The target was a cyclase from Ignavibacteria, and the binder was a nanobody, numbered sequentially along its chain. All structures and effects on binding here were computed, not measured.

Target sequence: MAHILIHHKLEDYKKWKPAFDAHQSERAANGSMGGKIFRNADDPNDLFVLLEINSIENAKKFVSSDSTREAMKNAGVIGMPEIYFVDEIAETAK

Starting design: QVQLQESGGGLVQAGDSLRLSCTTSGSGIRILIMGWFRQAPGEEREFGASIWSDGLTNYADSVKGRFTISRDNAKNTVYLQMNSLKAEDTAVYYCAALIQDFALGGEIRNYWGQGTQVTVSS

Modelled complex:
Amino acid sequence: MAHILIHHKLEDYKKWKPAFDAHQSERAANGSMGGKIFRNADDPNDLFVLLEINSIENAKKFVSSDSTREAMKNAGVIGMPEIYFVDEIAETAK
Amino acid sequence: QVQLQESGGGLVQAGDSLRLSCTTSGSGIRILIMGWFRQAPGEEREFGASIWSDGLTNYADSVKGRFTISRDNAKNTVYLQMNSLKAEDTAVYYCAALIQDFALGGEIRNYWGQGTQVTVSS
């Protein structure tokens, strides 16, 4: 199972979350299985988004789509997004 | 083979202007976002400005109103016009881009330039 890890800063999380949620159908159409949203403990508008995608090919297709680009702009993503395609290789004990 | 090359750095006095440029070389690419980051000695690299392929711009608060980012899509070049420079603007300025590379199956990656020094003397 492939994952996308996205690090980007936001203008305002309160704008971003509804816009991210509204894009859910497009994520699902591109193979998203859901994910987790993390924020920098010292900056509420500095986010890391980890999405599980059913394949690496679908993950790359999703990120490269015009729909995803427009969604990031409309959600108030600022700066320069950093995007990584990663695999989960292990879980660690507590 | 994608390369980002900055130019236009130098030594200037406070109150002066400088214009940086950054040209992206490579074939079979689509440049989604270009931008400028800067790093002063002993500090973390910080965001300065970015411009999306359709012209939408973003600026860090520290440079708003003084710096202007623009682009020439035909030349794959981004510019940073820096006005009313201050000593605290002294840094290495790095060009950065988010690029879709069609030779890699449309993969999107971050690319960085080597940096150009800007020194603002008081």

The nanobody began with CDR3 against target Lys60, Val63, Ser64 and Pro81 to Ile83. CDR2 met target Arg69, Met72 and Lys73, while binder Ile33, Phe37 and Phe47 covered the target's Gly79–Pro81 loop.

## Round 1

The changes were Ala103→Arg and Glu107→Asp. Ala103 had no stable partner, and Glu107 formed a salt bridge with target Lys60. The pair was predicted to be affinity-neutral. Arg103 found no partner either, and the shorter Asp107 kept the bridge, so either acid seemed to serve.

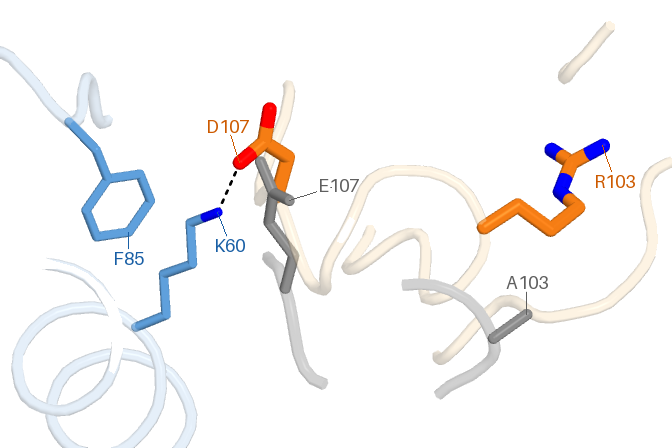
Glu107→Asp and Ala103→Arg with target Lys60 and Phe85, showing old side chains in gray, new ones in orange and target residues in blue. The close-ups each come from a single predicted structure, whose polar contacts are dashed; some don't hold up in repeat predictions, and the text doesn't count them.

## Round 2

Leu98→Met came with Asn110→Asp. Leu98 rested on target Ile83, and Asn110 hydrogen-bonded to the backbone of target Pro81 and Ile83. The modelled hold became far looser, and the nanobody could not be placed reliably. Aspartate lacks asparagine's hydrogen-bond donor and may have been repelled by target Glu82, though neither change was tested alone.

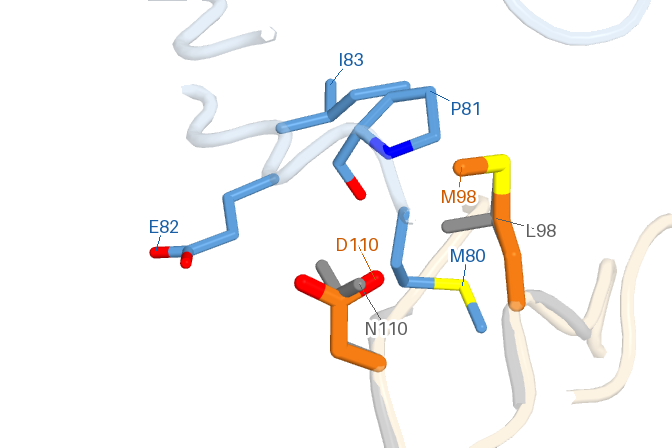
Asn110→Asp and Leu98→Met overlaid on the starting pose, with target Met80 to Ile83.

## Round 3

This round combined Ser50→Ile, Leu98→Met and Glu107→Asp. The old residues touched the target's Gly79 backbone, Ile83 and Lys60, respectively. Predicted binding improved, and this became the current lead. Ile50 lay against Gly79, Met98 shifted onto target Met80 and Pro81, and Asp107 touched Lys60 without a salt bridge. Flexible methionine may have suited that nonpolar patch, but the gain belonged to the set.

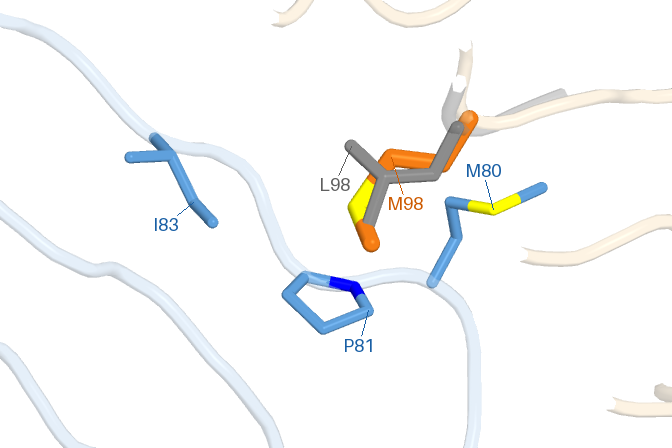
Leu98→Met with target Met80, Pro81 and Ile83.

## Round 4

Gln100→Ser shortened a side chain that hydrogen-bonded to target Ser64. Recognition of the target was expected to deteriorate. Ser100 made no lasting contact, probably because it could not reach the helix.

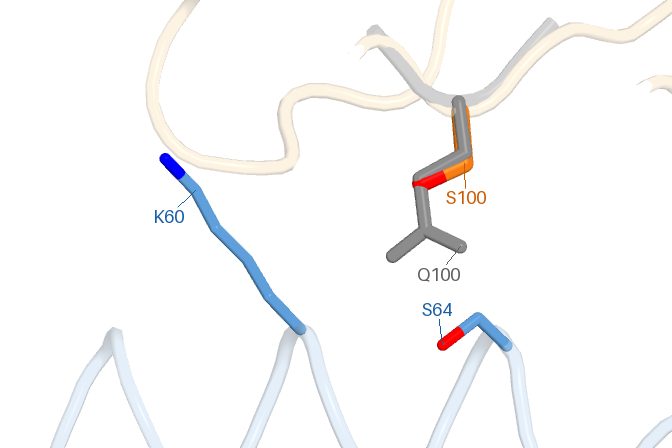
Gln100→Ser with target Lys60 and Ser64.

## Round 5

Next came Ser53→Asp, Asn58→Trp and Asp107→Thr. Ser53 grazed target Arg69, Asn58 hydrogen-bonded to the target's Val77 backbone, and Asp107 touched target Lys60. Per the model, affinity probably stayed about the same. Asp53 formed a salt bridge with Arg69, Trp58 covered target Glu11 and Ile78, and Thr107 stayed on Lys60. Losing the Val77 bond and binder Ile108's contact with target Phe85 may have offset these additions.

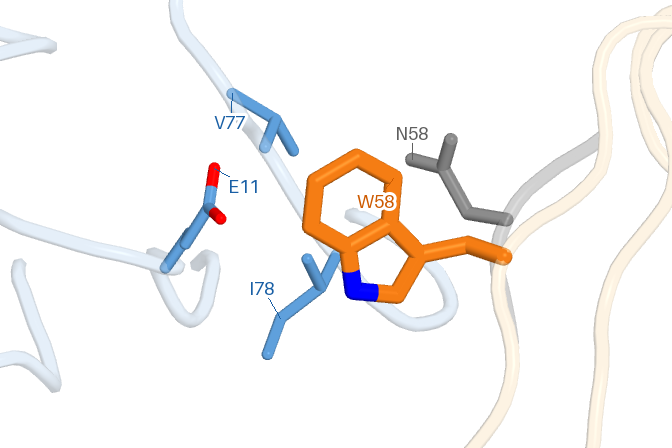
Asn58→Trp with target Glu11, Val77 and Ile78.

## Round 6

Asp54→Ser was paired with Gly106→Arg. Asp54 had a salt bridge to target Lys73, and Gly106 brushed target Lys60. The prediction classed the pair as affinity-reducing. Ser54 lost steady contact, and Arg106 put positive charge near target Lys61. Either could have hurt on this lysine-rich surface.

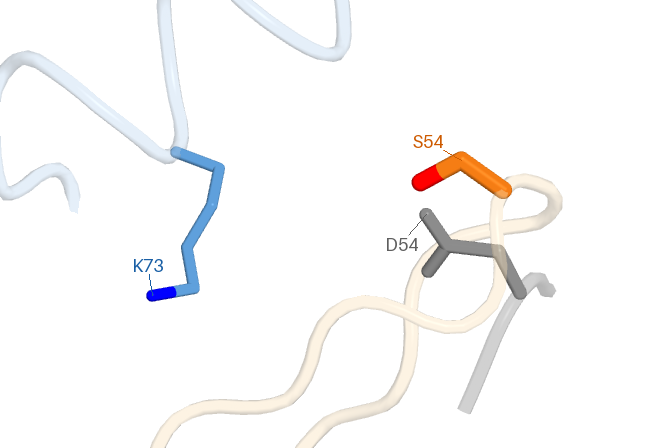
Asp54→Ser with target Lys73.

## Round 7

Ser53→Asn replaced a residue only just in reach of target Arg69. The computed hold was neither tighter nor looser. Asn53 leaned on Arg69 and hydrogen-bonded to it, perhaps merely replacing bonds to water.

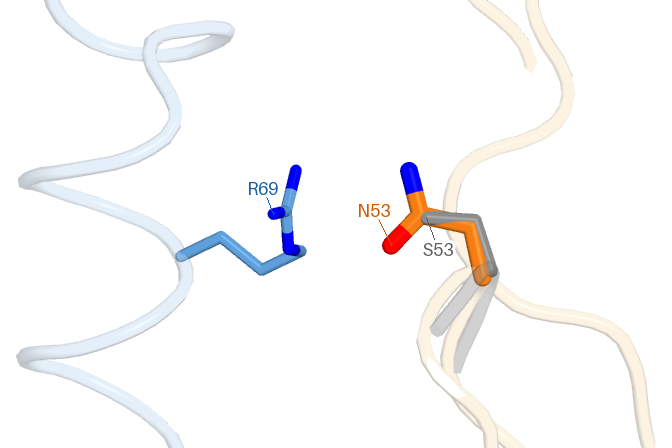
Ser53→Asn with target Arg69.

## Round 8

The changes were Gln100→Tyr, Leu104→Trp and Ile108→Met. Gln100 bonded to target Ser64, Leu104 skimmed target Lys60, and Ile108 lay on target Val63, Ser64 and Phe85. Predicted binding was impaired. Tyr100 touched Ser64 without a hydrogen bond, Trp104 found no partner, and Met108 lost Phe85. The added bulk apparently did not replace those specific contacts.

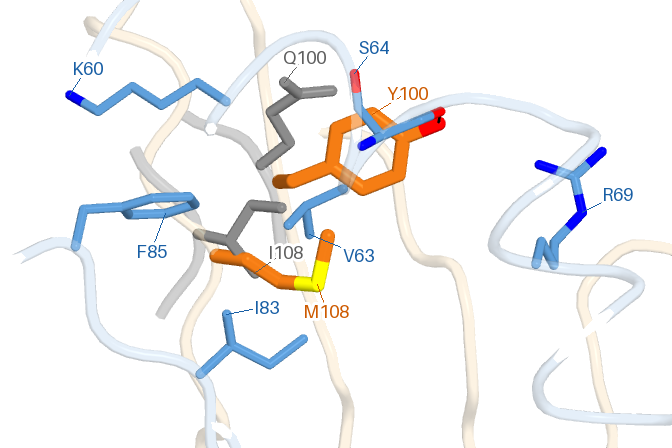
Ile108→Met and Gln100→Tyr with target Val63, Ser64 and Phe85.

## Round 9

Ile33→Leu came with Leu56→Ser. Ile33 sat on target Met80 and Pro81, and Leu56 on target Lys73. Recognition was predicted to improve, making this the current lead. Leu33 kept both contacts, Ser56 added a hydrogen bond to Lys73, and binder Asp54 settled against target Arg69. A small hydroxyl plausibly suited the charged lysine better than leucine had, though the two changes were not separated.

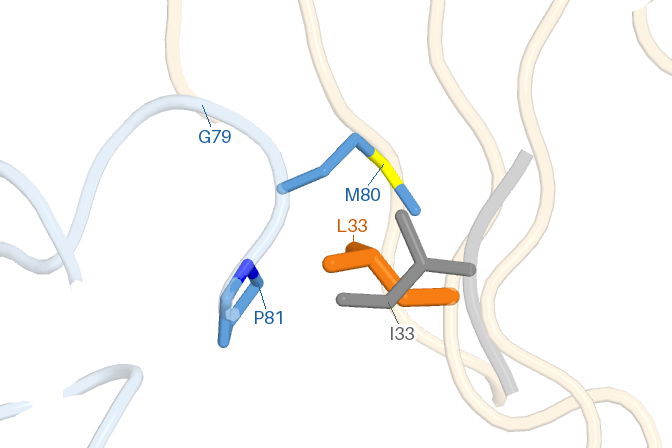
Ile33→Leu with target Gly79, Met80 and Pro81.

## Round 10

This round tried Leu32→Phe, Ser56→Arg and Asn58→Phe. The old residues contacted target Ser64, Lys73 and Glu11, respectively, the last two through hydrogen bonds. The model indicated that affinity probably fell. Both phenylalanines made wider contact, and Arg56 paired with target Glu70 but sat near the like-charged Lys73. Binder Asp54 also lost its bridge to target Arg69, so disturbed charge pairing may have outweighed the extra packing.

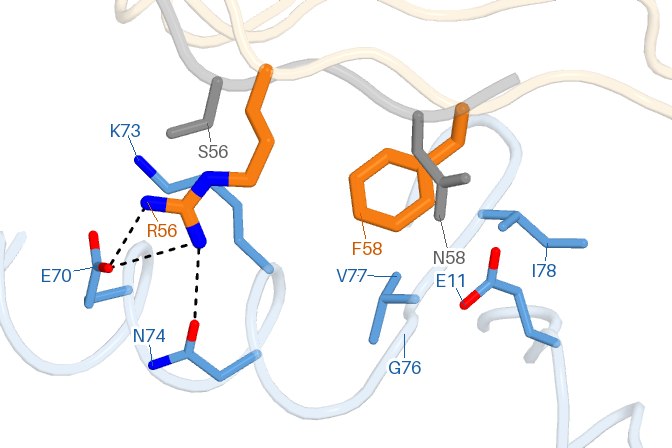
Asn58→Phe and Ser56→Arg with target Glu11, Glu70, Lys73 and Ile78.

## Round 11

Met98→Leu, Gln100→Arg and Asn110→Ile went in together. Met98 touched target Pro81, Gln100 bonded to target Ser64, and Asn110 to the Pro81 backbone. The set was computed to be affinity-neutral. Leu98 stayed on Pro81, and Arg100 kept the Ser64 bond. Ile110 lost its hydrogen bond but lay against target Met80 and Glu82, which may have compensated.

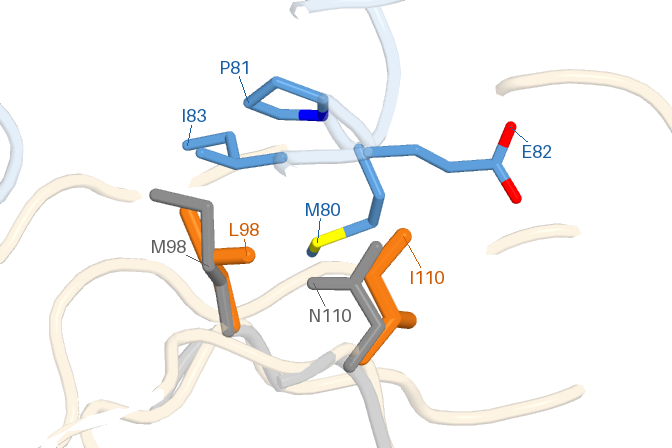
Asn110→Ile and Met98→Leu with target Met80 to Ile83.

## Round 12

Leu33→Val trimmed a side chain resting on target Met80 and Pro81. The predicted hold loosened. Val33 reached only Met80, suggesting that valine was too short to fill this nonpolar site.

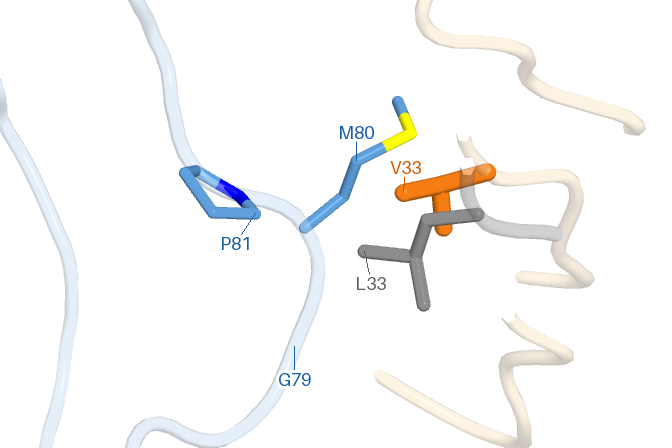
Leu33→Val with target Gly79, Met80 and Pro81.

## Round 13

The changes were Ser56→Leu, Asp107→Glu and Asn110→Thr. Ser56 bonded to target Lys73, Asp107 grazed target Lys60 and Phe85, and Asn110 bonded to the target's Pro81 backbone. Modelled binding was severely impaired. Glu107 bridged to Lys60 and Thr110 kept the backbone bond, but Lys73 lost both its hydrogen bond from position 56 and its salt bridge with binder Asp54. That probably contributed, although the contacts did not fully explain so large a drop.

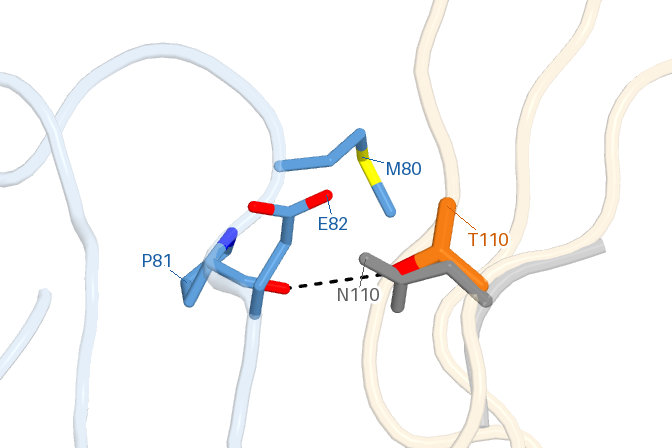
Asn110→Thr with target Met80, Pro81 and Glu82.

## Round 14

Asp54→Tyr replaced an acid that bridged target Arg69 and Lys73 while lying near target Glu70. Recognition was expected to deteriorate. Tyr54 hydrogen-bonded to target Asp66 and Arg69, but these neutral bonds apparently could not replace two salt bridges.

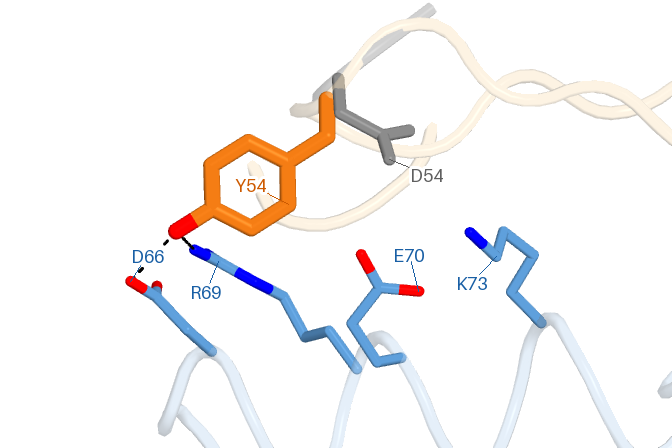
Asp54→Tyr with target Asp66, Arg69, Glu70 and Lys73.

## Round 15

Ile50→Ser restored the starting residue where isoleucine lay against target Gly79. Per the model, affinity probably rose, and this became the current lead. Ser50 hardly met Gly79, and a few other contacts disappeared, so the contacts did not explain the gain. Isoleucine may have crowded the loop and been a passenger in round 3.

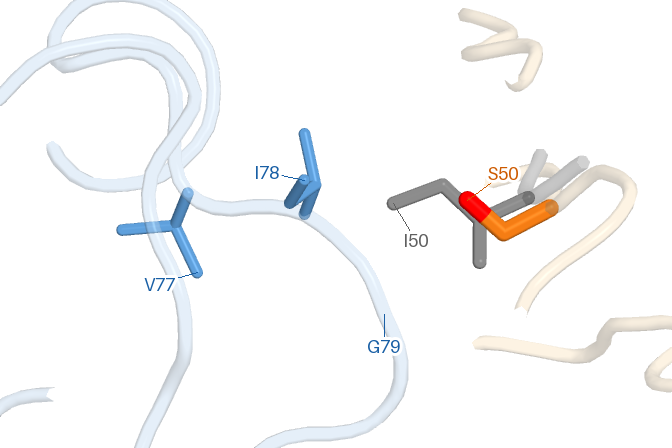
Ile50→Ser with target Val77, Ile78 and Gly79.

## Round 16

This round combined Leu33→Phe, Ser56→Asp and Ile108→Arg. Leu33 touched target Met80, Ser56 bonded to target Lys73, and Ile108 covered target Val63, Ser64 and Phe85. The set was predicted to be strongly affinity-reducing, with no dependable binding pose. Arginine on a largely nonpolar patch was a plausible cause, as were crowding by Phe33 and repulsion between Asp56 and target Glu70.

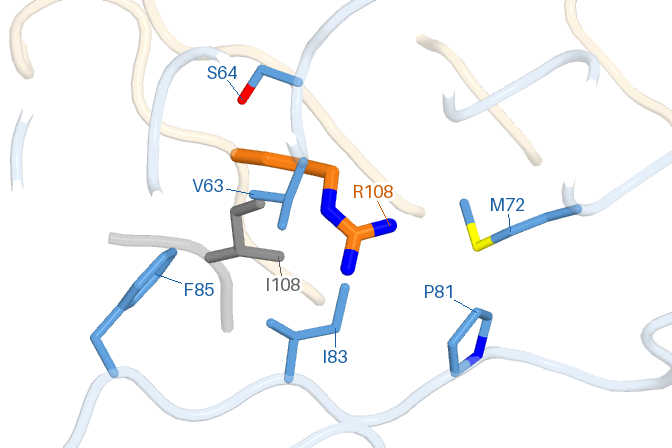
Ile108→Arg with target Val63, Ser64, Ile83 and Phe85.

## Round 17

Arg30→Lys came with Asp54→Glu and Gln100→Leu. Arg30 and Gln100 both hydrogen-bonded to target Ser64, and Asp54 bridged target Arg69 and Lys73. The computed hold was looser. Both Ser64 bonds vanished, Lys30 sat near the like-charged Arg69, and Glu54 bridged only to Lys73. Any of these could have contributed.

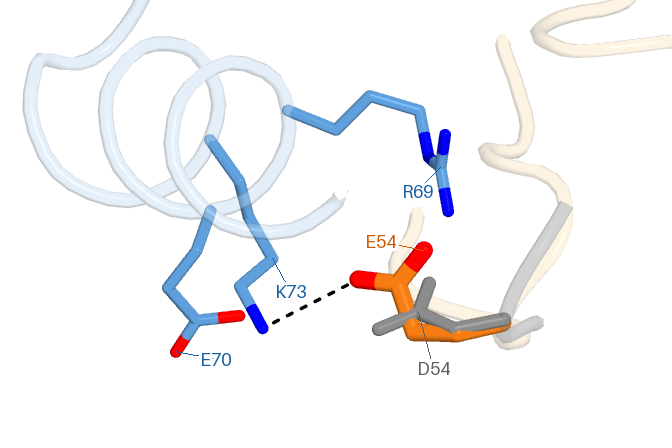
Asp54→Glu with target Arg69, Glu70 and Lys73.

## The resulting design

The round 15 design was the best overall, with a confidently modelled interface and far better predicted binding than the start. It carried Ile33→Leu, Leu56→Ser, Leu98→Met and Glu107→Asp.

Final design: QVQLQESGGGLVQAGDSLRLSCTTSGSGIRILLMGWFRQAPGEEREFGASIWSDGSTNYADSVKGRFTISRDNAKNTVYLQMNSLKAEDTAVYYCAAMIQDFALGGDIRNYWGQGTQVTVSS

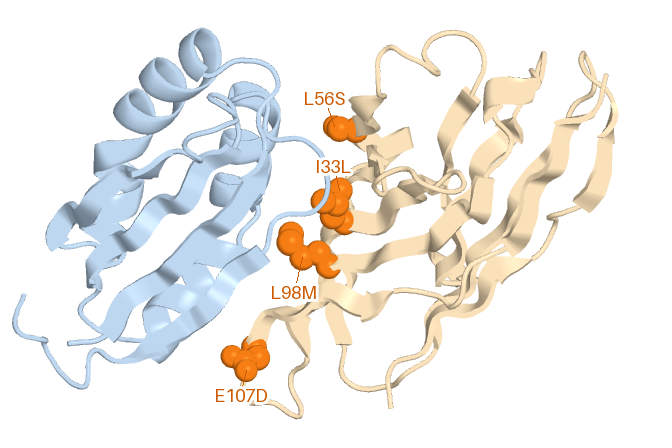
The final complex, with the target in pale blue, the binder in pale orange and side chains that differ from the start as orange spheres.

On the target's helical face, the predictions favored well-placed polar groups: binder Asp54 between Arg69 and Lys73, a small hydroxyl at 56 for Lys73, and a long hydrogen-bonding residue at 100 for Ser64. Either acid at 107 could pair with target Lys60, though threonine was tolerated in combination.

They also favored medium-sized nonpolar residues, with leucine at 33 and methionine or leucine at 98 over target Met80 and Pro81, and isoleucine at 108 against target Val63 and Phe85. Serine was preferred to isoleucine at 50, and asparagine was the safest choice at 110. Binder Phe37, Phe47 and Trp52 supplied aromatic packing but were never varied.

The predictions argued against shortening 33 or 100 and against replacing Asp54. Less certainly, since these came in combinations, they disfavored arginine at 56, 106 or 108 and aspartate or threonine at 110. Extra contacts alone, as at 53, brought no predicted gain.